# Fitting a nanobody to a GMP synthase domain

How can one binder suit a surface that is both oily and positively charged? This site on the glutamine amidotransferase domain of GMP synthase from Nitrososphaerota sets hydrophobic side chains beside arginines and exposed backbone. A partner has to cover the nonpolar atoms while leaving the charges and hydrogen-bonding groups satisfied.

Target sequence: MLLLLDNGSIFTRQIADLLHAAGAIFRRVSPAELGPDDAARFDSYILSGRRRNDAAVNAFNSRIIRHALSRGKPLLGICYGAEIMALTLGGTIRRTGARRGYGSVRVHGDNPLCGGEVTVFESHSFEIARLAGPVVGLASSSACEHEMIHARGSKMYGTQFHPEMSDDGRGMIRRFLSV

Starting nanobody: QVQLVESGGGPVEAGGSLRLSCAASGRIDESYAFAWFRQAPGKEREFLSVLYWEWGLASIADSVKGRFTMSRDPAKITVYLQMNGLKPEDTAVYYCAAADSSRMSDARKPSEYADWGQGTQVTVSS

This is the structural model for those sequences.
Amino acid sequence: MLLLLDNGSIFTRQIADLLHAAGAIFRRVSPAELGPDDAARFDSYILSGRRRNDAAVNAFNSRIIRHALSRGKPLLGICYGAEIMALTLGGTIRRTGARRGYGSVRVHGDNPLCGGEVTVFESHSFEIARLAGPVVGLASSSACEHEMIHARGSKMYGTQFHPEMSDDGRGMIRRFLSV
Amino acid sequence: QVQLVESGGGPVEAGGSLRLSCAASGRIDESYAFAWFRQAPGKEREFLSVLYWEWGLASIADSVKGRFTMSRDPAKITVYLQMNGLKPEDTAVYYCAAADSSRMSDARKPSEYADWGQGTQVTVSS
């Protein structure tokens, strides 16, 4: 069973609609609806973006990321979810000017989710700055060096963009379901 | 324009624990990052951890992962470094640093930080 962790993104419904259409078996729940140990019962994870900063939500997402890494479980972090994945695994983040809109991303690392040049939707005011540990970059754009990240030896991926909001991106989510 | 005062250093036996504190004063912007560095004699300052004040979370350097953790107390405007399983090679002066993260390109580099404490000595005996 897949956990769609709803961190308060305005785009989480689009993720849920895609999962329903793909026939995925999942639960969509917020961090406030789960006890500390309940998230560990799931087989795979999608971490949504967020709208509001909340230190308890940050700690909860970080705990899921560490659990998924240690247990070899698939995880996809979207926007905030990718930023907190990078931070949790030893990388750094930085605040940027707000970025919103469609753009082109070049995929330069082999991966099961996408390749070539893809059109994606961006909506963020933070970005991943430096990667560390097993985390490598898979894709970049003219504005953002780390549009997509992967922890080597794991089934964990992160996208700075919102894949749920474009045709190419929805394809990435569908392929993530088979990782 | 943040003043930083470290405390909690001192002698400790190998395998022991210490908690370092860094009390901050002045105006703390939500975009501030706080870091711990250490410097052993004859070596460059080594990055240990950075905490993003707005996020309440820290990233920890691989060299101390599993032994060191960083946290904050927003009411006291204080960051902490909890050090467990201390080894003689952890002997160093430990520094707290702060800067506006919106202007950082690499939070692991000492040159990114505008404000520094005076440091606190940690000495780990065998």

Nothing here is measured: the structures are predicted, and every verdict on binding is inferred from them. Residues are numbered sequentially along each chain, without an antibody numbering scheme.

Initially, the nanobody's CDR2 loop covers the hydrophobic patch around target I84, L87, I93 and F126, while CDR3 meets target R94, R95 and R130. Each step mutates the baseline, the best nanobody so far.

## 1. E54D and M104F

Binder E54 rests against target N53 and F126 and forms a salt bridge with target R95, while binder M104 grazes target R94. What do a shorter acid and an aromatic ring do?

Result: The modelled interface improves, and both mutations enter the baseline. Binder D54 keeps only a backbone hydrogen bond to target N53, and the backbone bond to target R94 passes from binder S105 to F104. The original salt bridge appears dispensable, but the contacts do not explain the gain.

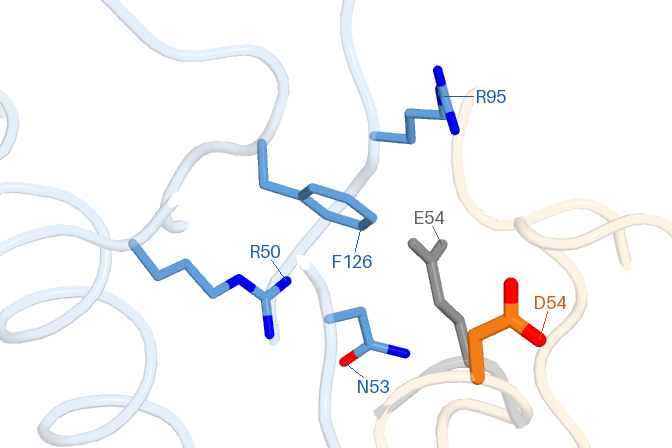
E54D is shown with target R50, N53, R95 and F126, with the old side chain gray, the new one orange and target residues blue. Dashes in these pictures mark polar contacts in a single prediction; the discussion ignores those that don't recur across predictions.

## 2. D54L and L57I

Binder D54 bonds through its backbone to target N53, and binder L57 lies against target N58 and I84. How do leucine and isoleucine fare in their places?

Result: The modelled interface deteriorates sharply, with no reliable placement of the nanobody. Losing polarity at 54 or moving the branch point at 57 could be responsible. The baseline stays.

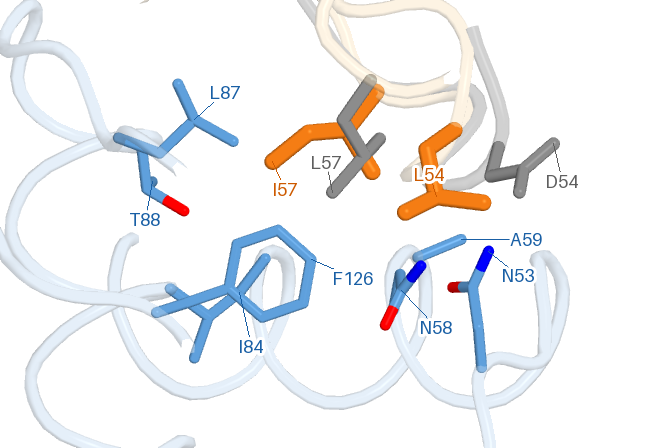
D54L and L57I appear among target N53, N58, I84, L87 and F126.

## 3. Y52W and W55L

Binder Y52 touches target L87 and I93 and hydrogen-bonds to the latter's backbone. Binder W55 contacts target R50, Y80, I84, L87, I93 and F126. What if the first grows and the second shrinks?

Result: A large deterioration leaves no dependable model of the complex, and the pair is dropped. Leucine probably cannot fill the space of an indole, and tryptophan lacks tyrosine's hydroxyl.

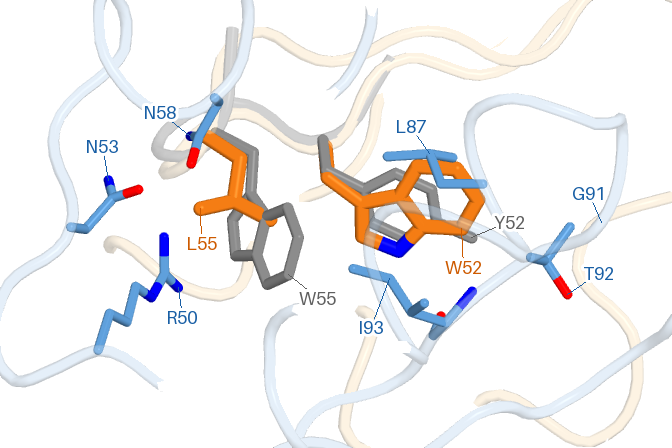
Y52W and W55L are overlaid on the baseline pose, near target R50, N58, L87 and I93.

## 4. Y52L and S102P

Binder Y52 sits on target L87 and I93, and binder S102 on target R95. What follows from making both aliphatic?

Result: The modelled interface deteriorates badly and the docking becomes uncertain, so neither mutation is kept. Leucine offers no side-chain hydrogen bond, while proline restricts the backbone and removes its NH. Either might disturb the fit.

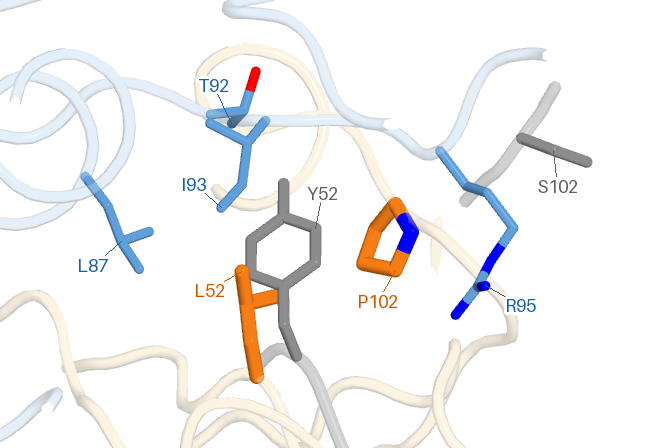
Y52L and S102P are drawn with target L87, T92, I93 and R95.

## 5. S31T and D106Y

Binder S31, in CDR1, touches target R95, and binder D106 forms a salt bridge with target R130. How do threonine and tyrosine compare?

Result: The baseline stands, as the modelled interface deteriorates greatly and no trustworthy pose emerges. Replacing the arginine's acidic partner with a bulky neutral ring is a plausible cause, though S31T may contribute.

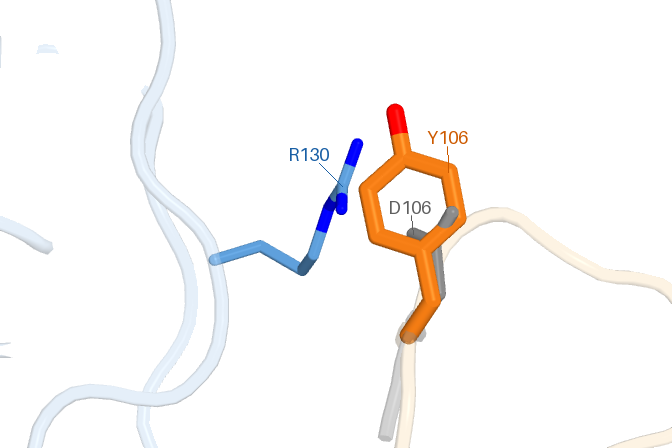
D106Y is superimposed on the baseline pose beside target R130.

## 6. S59T and S101D

Binder S59 hydrogen-bonds to the backbone of target G90 and G91, while binder S101 scarcely reaches target R94 and R95. What comes of adding a methyl group and a negative charge, respectively?

Result: The modelled interface deteriorates steeply, without a convincing pose, and the pair is discarded. Threonine may crowd the target's glycine loop, but this step cannot separate the two mutations.

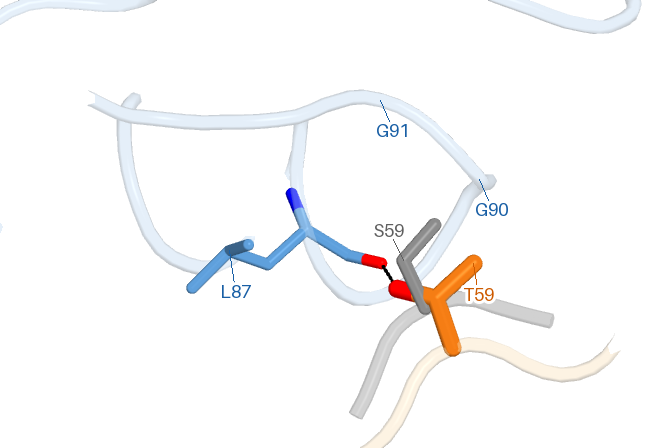
S59T is shown beside target L87, G90 and G91.

## 7. Y52W and A107V

Binder Y52 contacts target L87 and I93, and binder A107 rests on target T92. What happens when both are enlarged?

Result: Again the modelled interface deteriorates severely, and the nanobody cannot be placed with confidence. One or both positions may lack room for extra bulk. The baseline is unchanged.

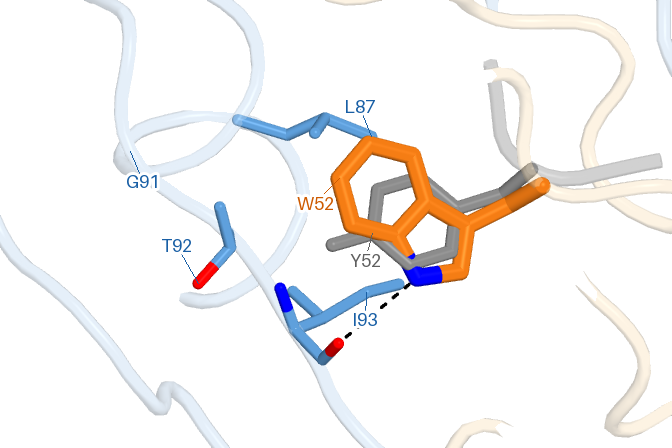
Y52W appears with target L87, G91, T92 and I93.

## 8. D54G and S101D

Binder D54 holds target N53 through its backbone alone, and binder S101 lies at the fringe of target R94 and R95. What if the aspartate effectively moves from CDR2 to CDR3?

Result: The modelled interface improves, and both mutations are carried forward. Binder G54 keeps the backbone bond, and binder D101 forms a salt bridge with target R95. Binder D62 and S105 gain hydrogen bonds to target G133 and R94, respectively, although binder S31 loosens from target R95.

The charge seems better used at 101, and glycine may also relax CDR2. In hindsight, S59T becomes the likelier cause of the result in step 6.

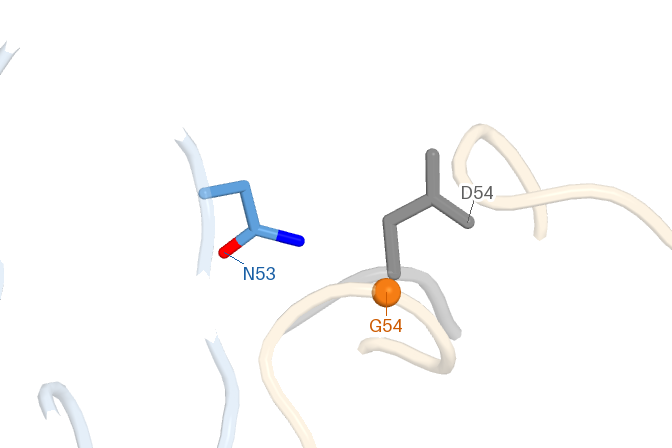
D54G is drawn next to target N53.

## 9. S59P and D101N

Binder S59 touches target L87 and G90 and bonds to the backbone of target G91, while binder D101 pairs with target R95. How do proline and a neutral amide fare?

Result: The modelled interface deteriorates markedly, so the baseline holds. Binder P59 retains only the contact with target L87, and binder N101 bonds to the backbone of target R95 in place of the salt bridge. Losing the hydroxyl, the charge or both probably accounts for the decline.

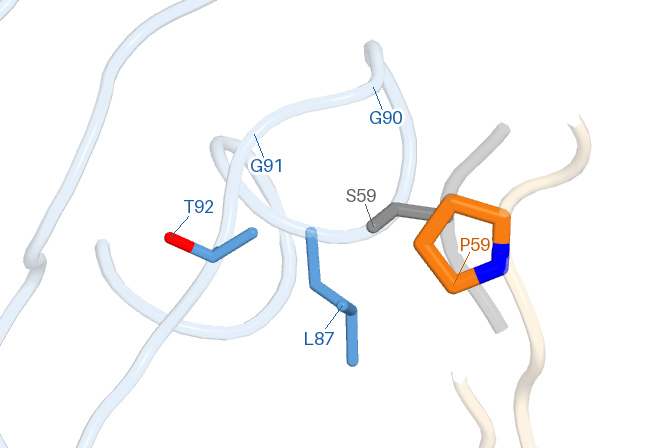
S59P is shown with target L87, G90, G91 and T92.

## 10. S31E and R108W

Binder S31 now only brushes target R95. Binder R108 bonds to the backbone of target G90 and lies near the like charge of target R130. What do an acid and an indole change?

Result: The modelled interface improves, making this the new baseline. Binder E31 forms a salt bridge with target R95, and binder W108 lies against target R130 and A132. Target R95 also gains a backbone-to-backbone bond with binder S102 and contact with binder R103, despite the two arginines' shared charge. Better charge matching and added packing are likely reasons, with neither mutation isolated.

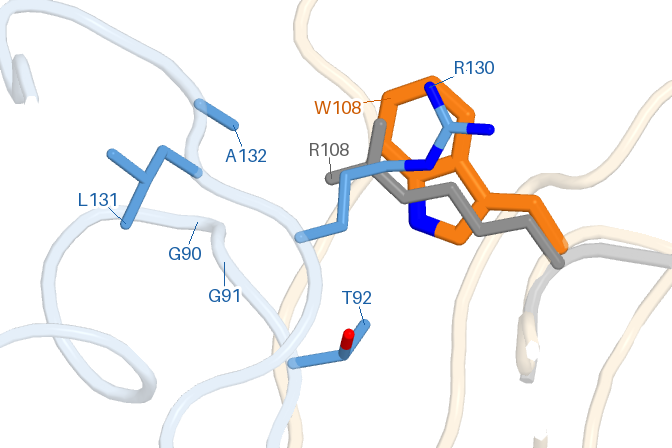
R108W appears among target G90, T92, R130 and A132.

## 11. G54D and D101T

Binder G54 makes a backbone bond to target N53, and binder D101 a salt bridge to target R95. What if aspartate returns to 54 and threonine takes 101?

Result: The modelled interface deteriorates, and the baseline is retained. Binder D54 adds a hydrogen bond to target N53, but binder T101 hardly reaches target R95, which also loses its contacts with binder S102 and R103. As in step 8, the acid appears more useful at 101.

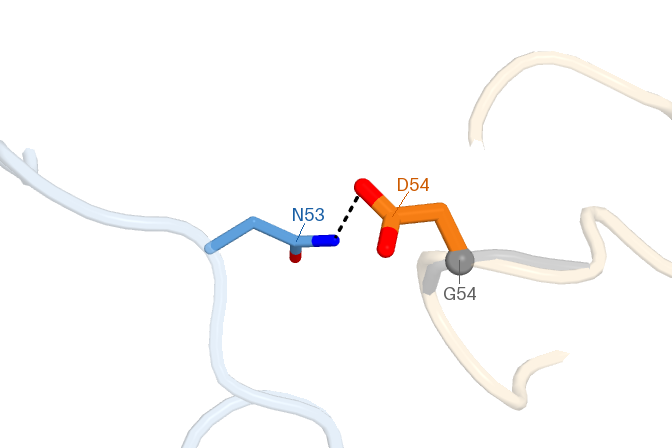
G54D is shown beside target N53.

## 12. L57I and F104Y

Binder L57 touches target N58, S62 and L87, while binder F104 skims target I93 and R94. What is the effect of an isomer and an added hydroxyl?

Result: The deterioration of the modelled interface is large, and both mutations are set aside. Binder I57 trades target S62 for I84, and binder Y104 settles on target R94. Binder S102 and R103 lose their contacts with target R95, suggesting a shift in CDR3, though the contacts hardly explain so large a drop.

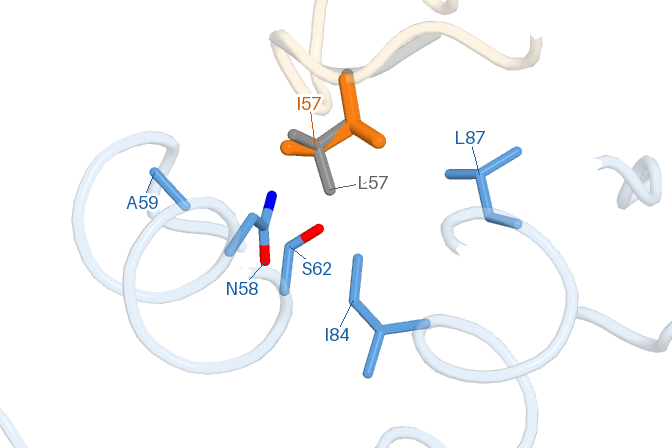
L57I is drawn with target N58, A59, S62, I84 and L87.

## 13. E30Y and S105I

Binder E30 just reaches target N53, and binder S105 bonds through its backbone to target R94. How do more hydrophobic side chains fare here?

Result: The modelled interface deteriorates heavily, leaving the baseline in place. Binder Y30 finds no stable partner, while binder I105 keeps the bond and adds packing against target R94. Binder D106 gains a salt bridge to that arginine, but binder S102 loses its bond to target R95. The new contacts may come at the expense of the loop's fit.

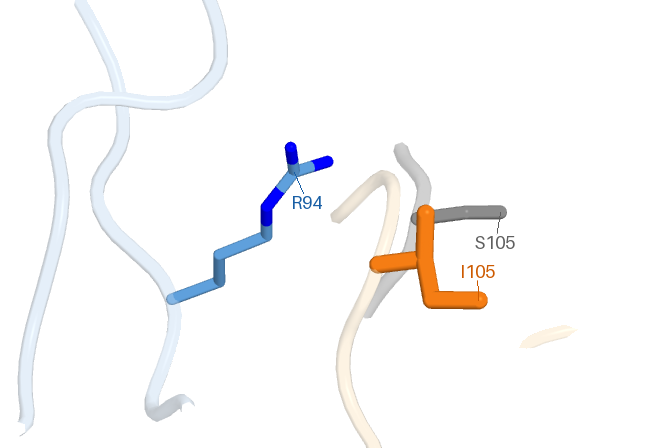
S105I appears next to target R94.

## 14. V50L and R103G

Binder V50 has only glancing contact with target T92, and binder R103 leans on the similarly charged target R95. What if the valine grows and the arginine side chain goes?

Result: The modelled interface deteriorates sharply, and neither mutation is adopted. Binder L50 and G103 make little contact with the target, and the salt bridge from binder D101 to target R95 disappears. Glycine may loosen CDR3 enough to outweigh any relief of repulsion, or leucine may displace its neighbours.

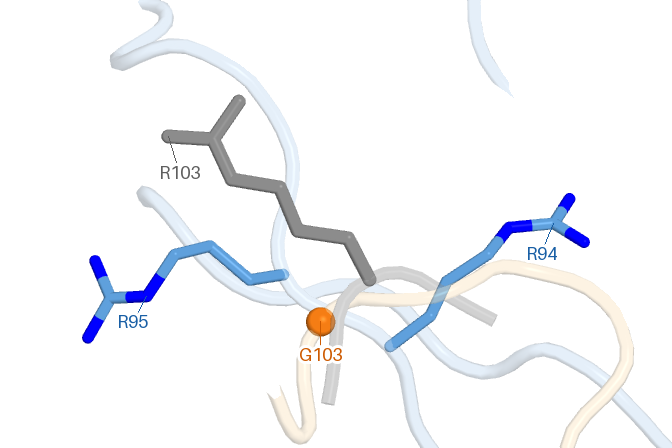
R103G is shown with target R94 and R95.

## 15. E31L and Y52W

Binder E31 pairs with target R95, while binder Y52 lies on target L87 and I93 and bonds to the latter's backbone. What do leucine and tryptophan bring?

Result: With no credible pose remaining, the modelled interface deteriorates greatly, and the baseline stays. Leucine cannot form the salt bridge, and tryptophan probably cannot reproduce tyrosine's hydrogen-bond geometry.

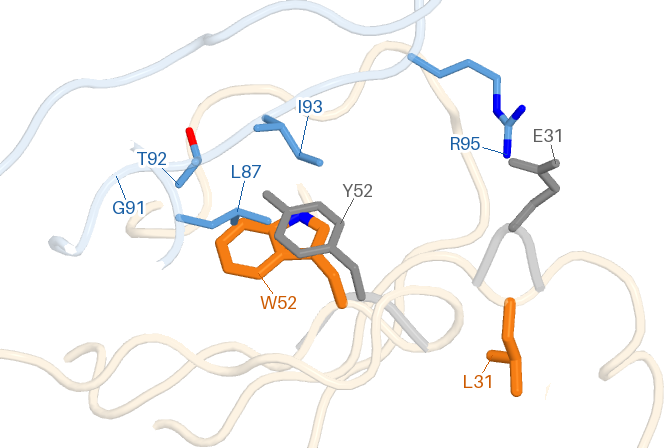
E31L and Y52W are drawn with target L87, G91, T92, I93 and R95.

## Which design comes out best?

The baseline from step 10 is the best overall, carrying S31E, E54G, S101D, M104F and R108W. Its modelled interface is confidently predicted and improves greatly on the starting one.

Final sequence: QVQLVESGGGPVEAGGSLRLSCAASGRIDEEYAFAWFRQAPGKEREFLSVLYWGWGLASIADSVKGRFTMSRDPAKITVYLQMNGLKPEDTAVYYCAAADDSRFSDAWKPSEYADWGQGTQVTVSS

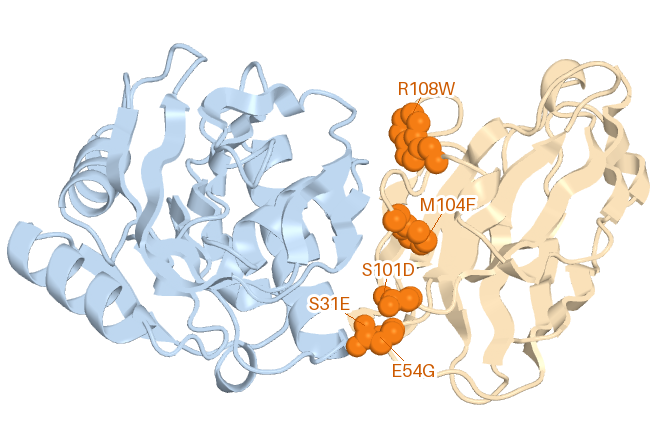
The final complex shows the target in pale blue and the binder in pale orange, with side chains that differ from the start as orange spheres.

## What does this target want from a binder?

The predictions favor a closely fitted CDR2 over the hydrophobic patch. Binder W55 supplies a large ring against target Y80, I84, I93 and F126, with binder L57 packing alongside. Binder Y52 and S59 combine packing with hydrogen bonds to the target backbone. Binder position 54 bonds through its own backbone, so glycine suffices.

Around the arginines, the predictions favor well-placed acids: binder E31 and D101 for target R95, and binder D106 for target R130. They also favor a neutral aromatic at binder 108, against target R130 and A132, and a CDR3 whose backbone bonds to target R94 and R95.

The predictions disfavor designs that replace binder Y52 or W55, put β-branched residues at binder 57 or 59, remove the paired acids, or place proline at binder 59 or 102 or glycine at binder 103. Extra hydrophobic contact does not by itself ensure a better modelled interface. Because the mutations all come in pairs, each preference at a single position remains an inference.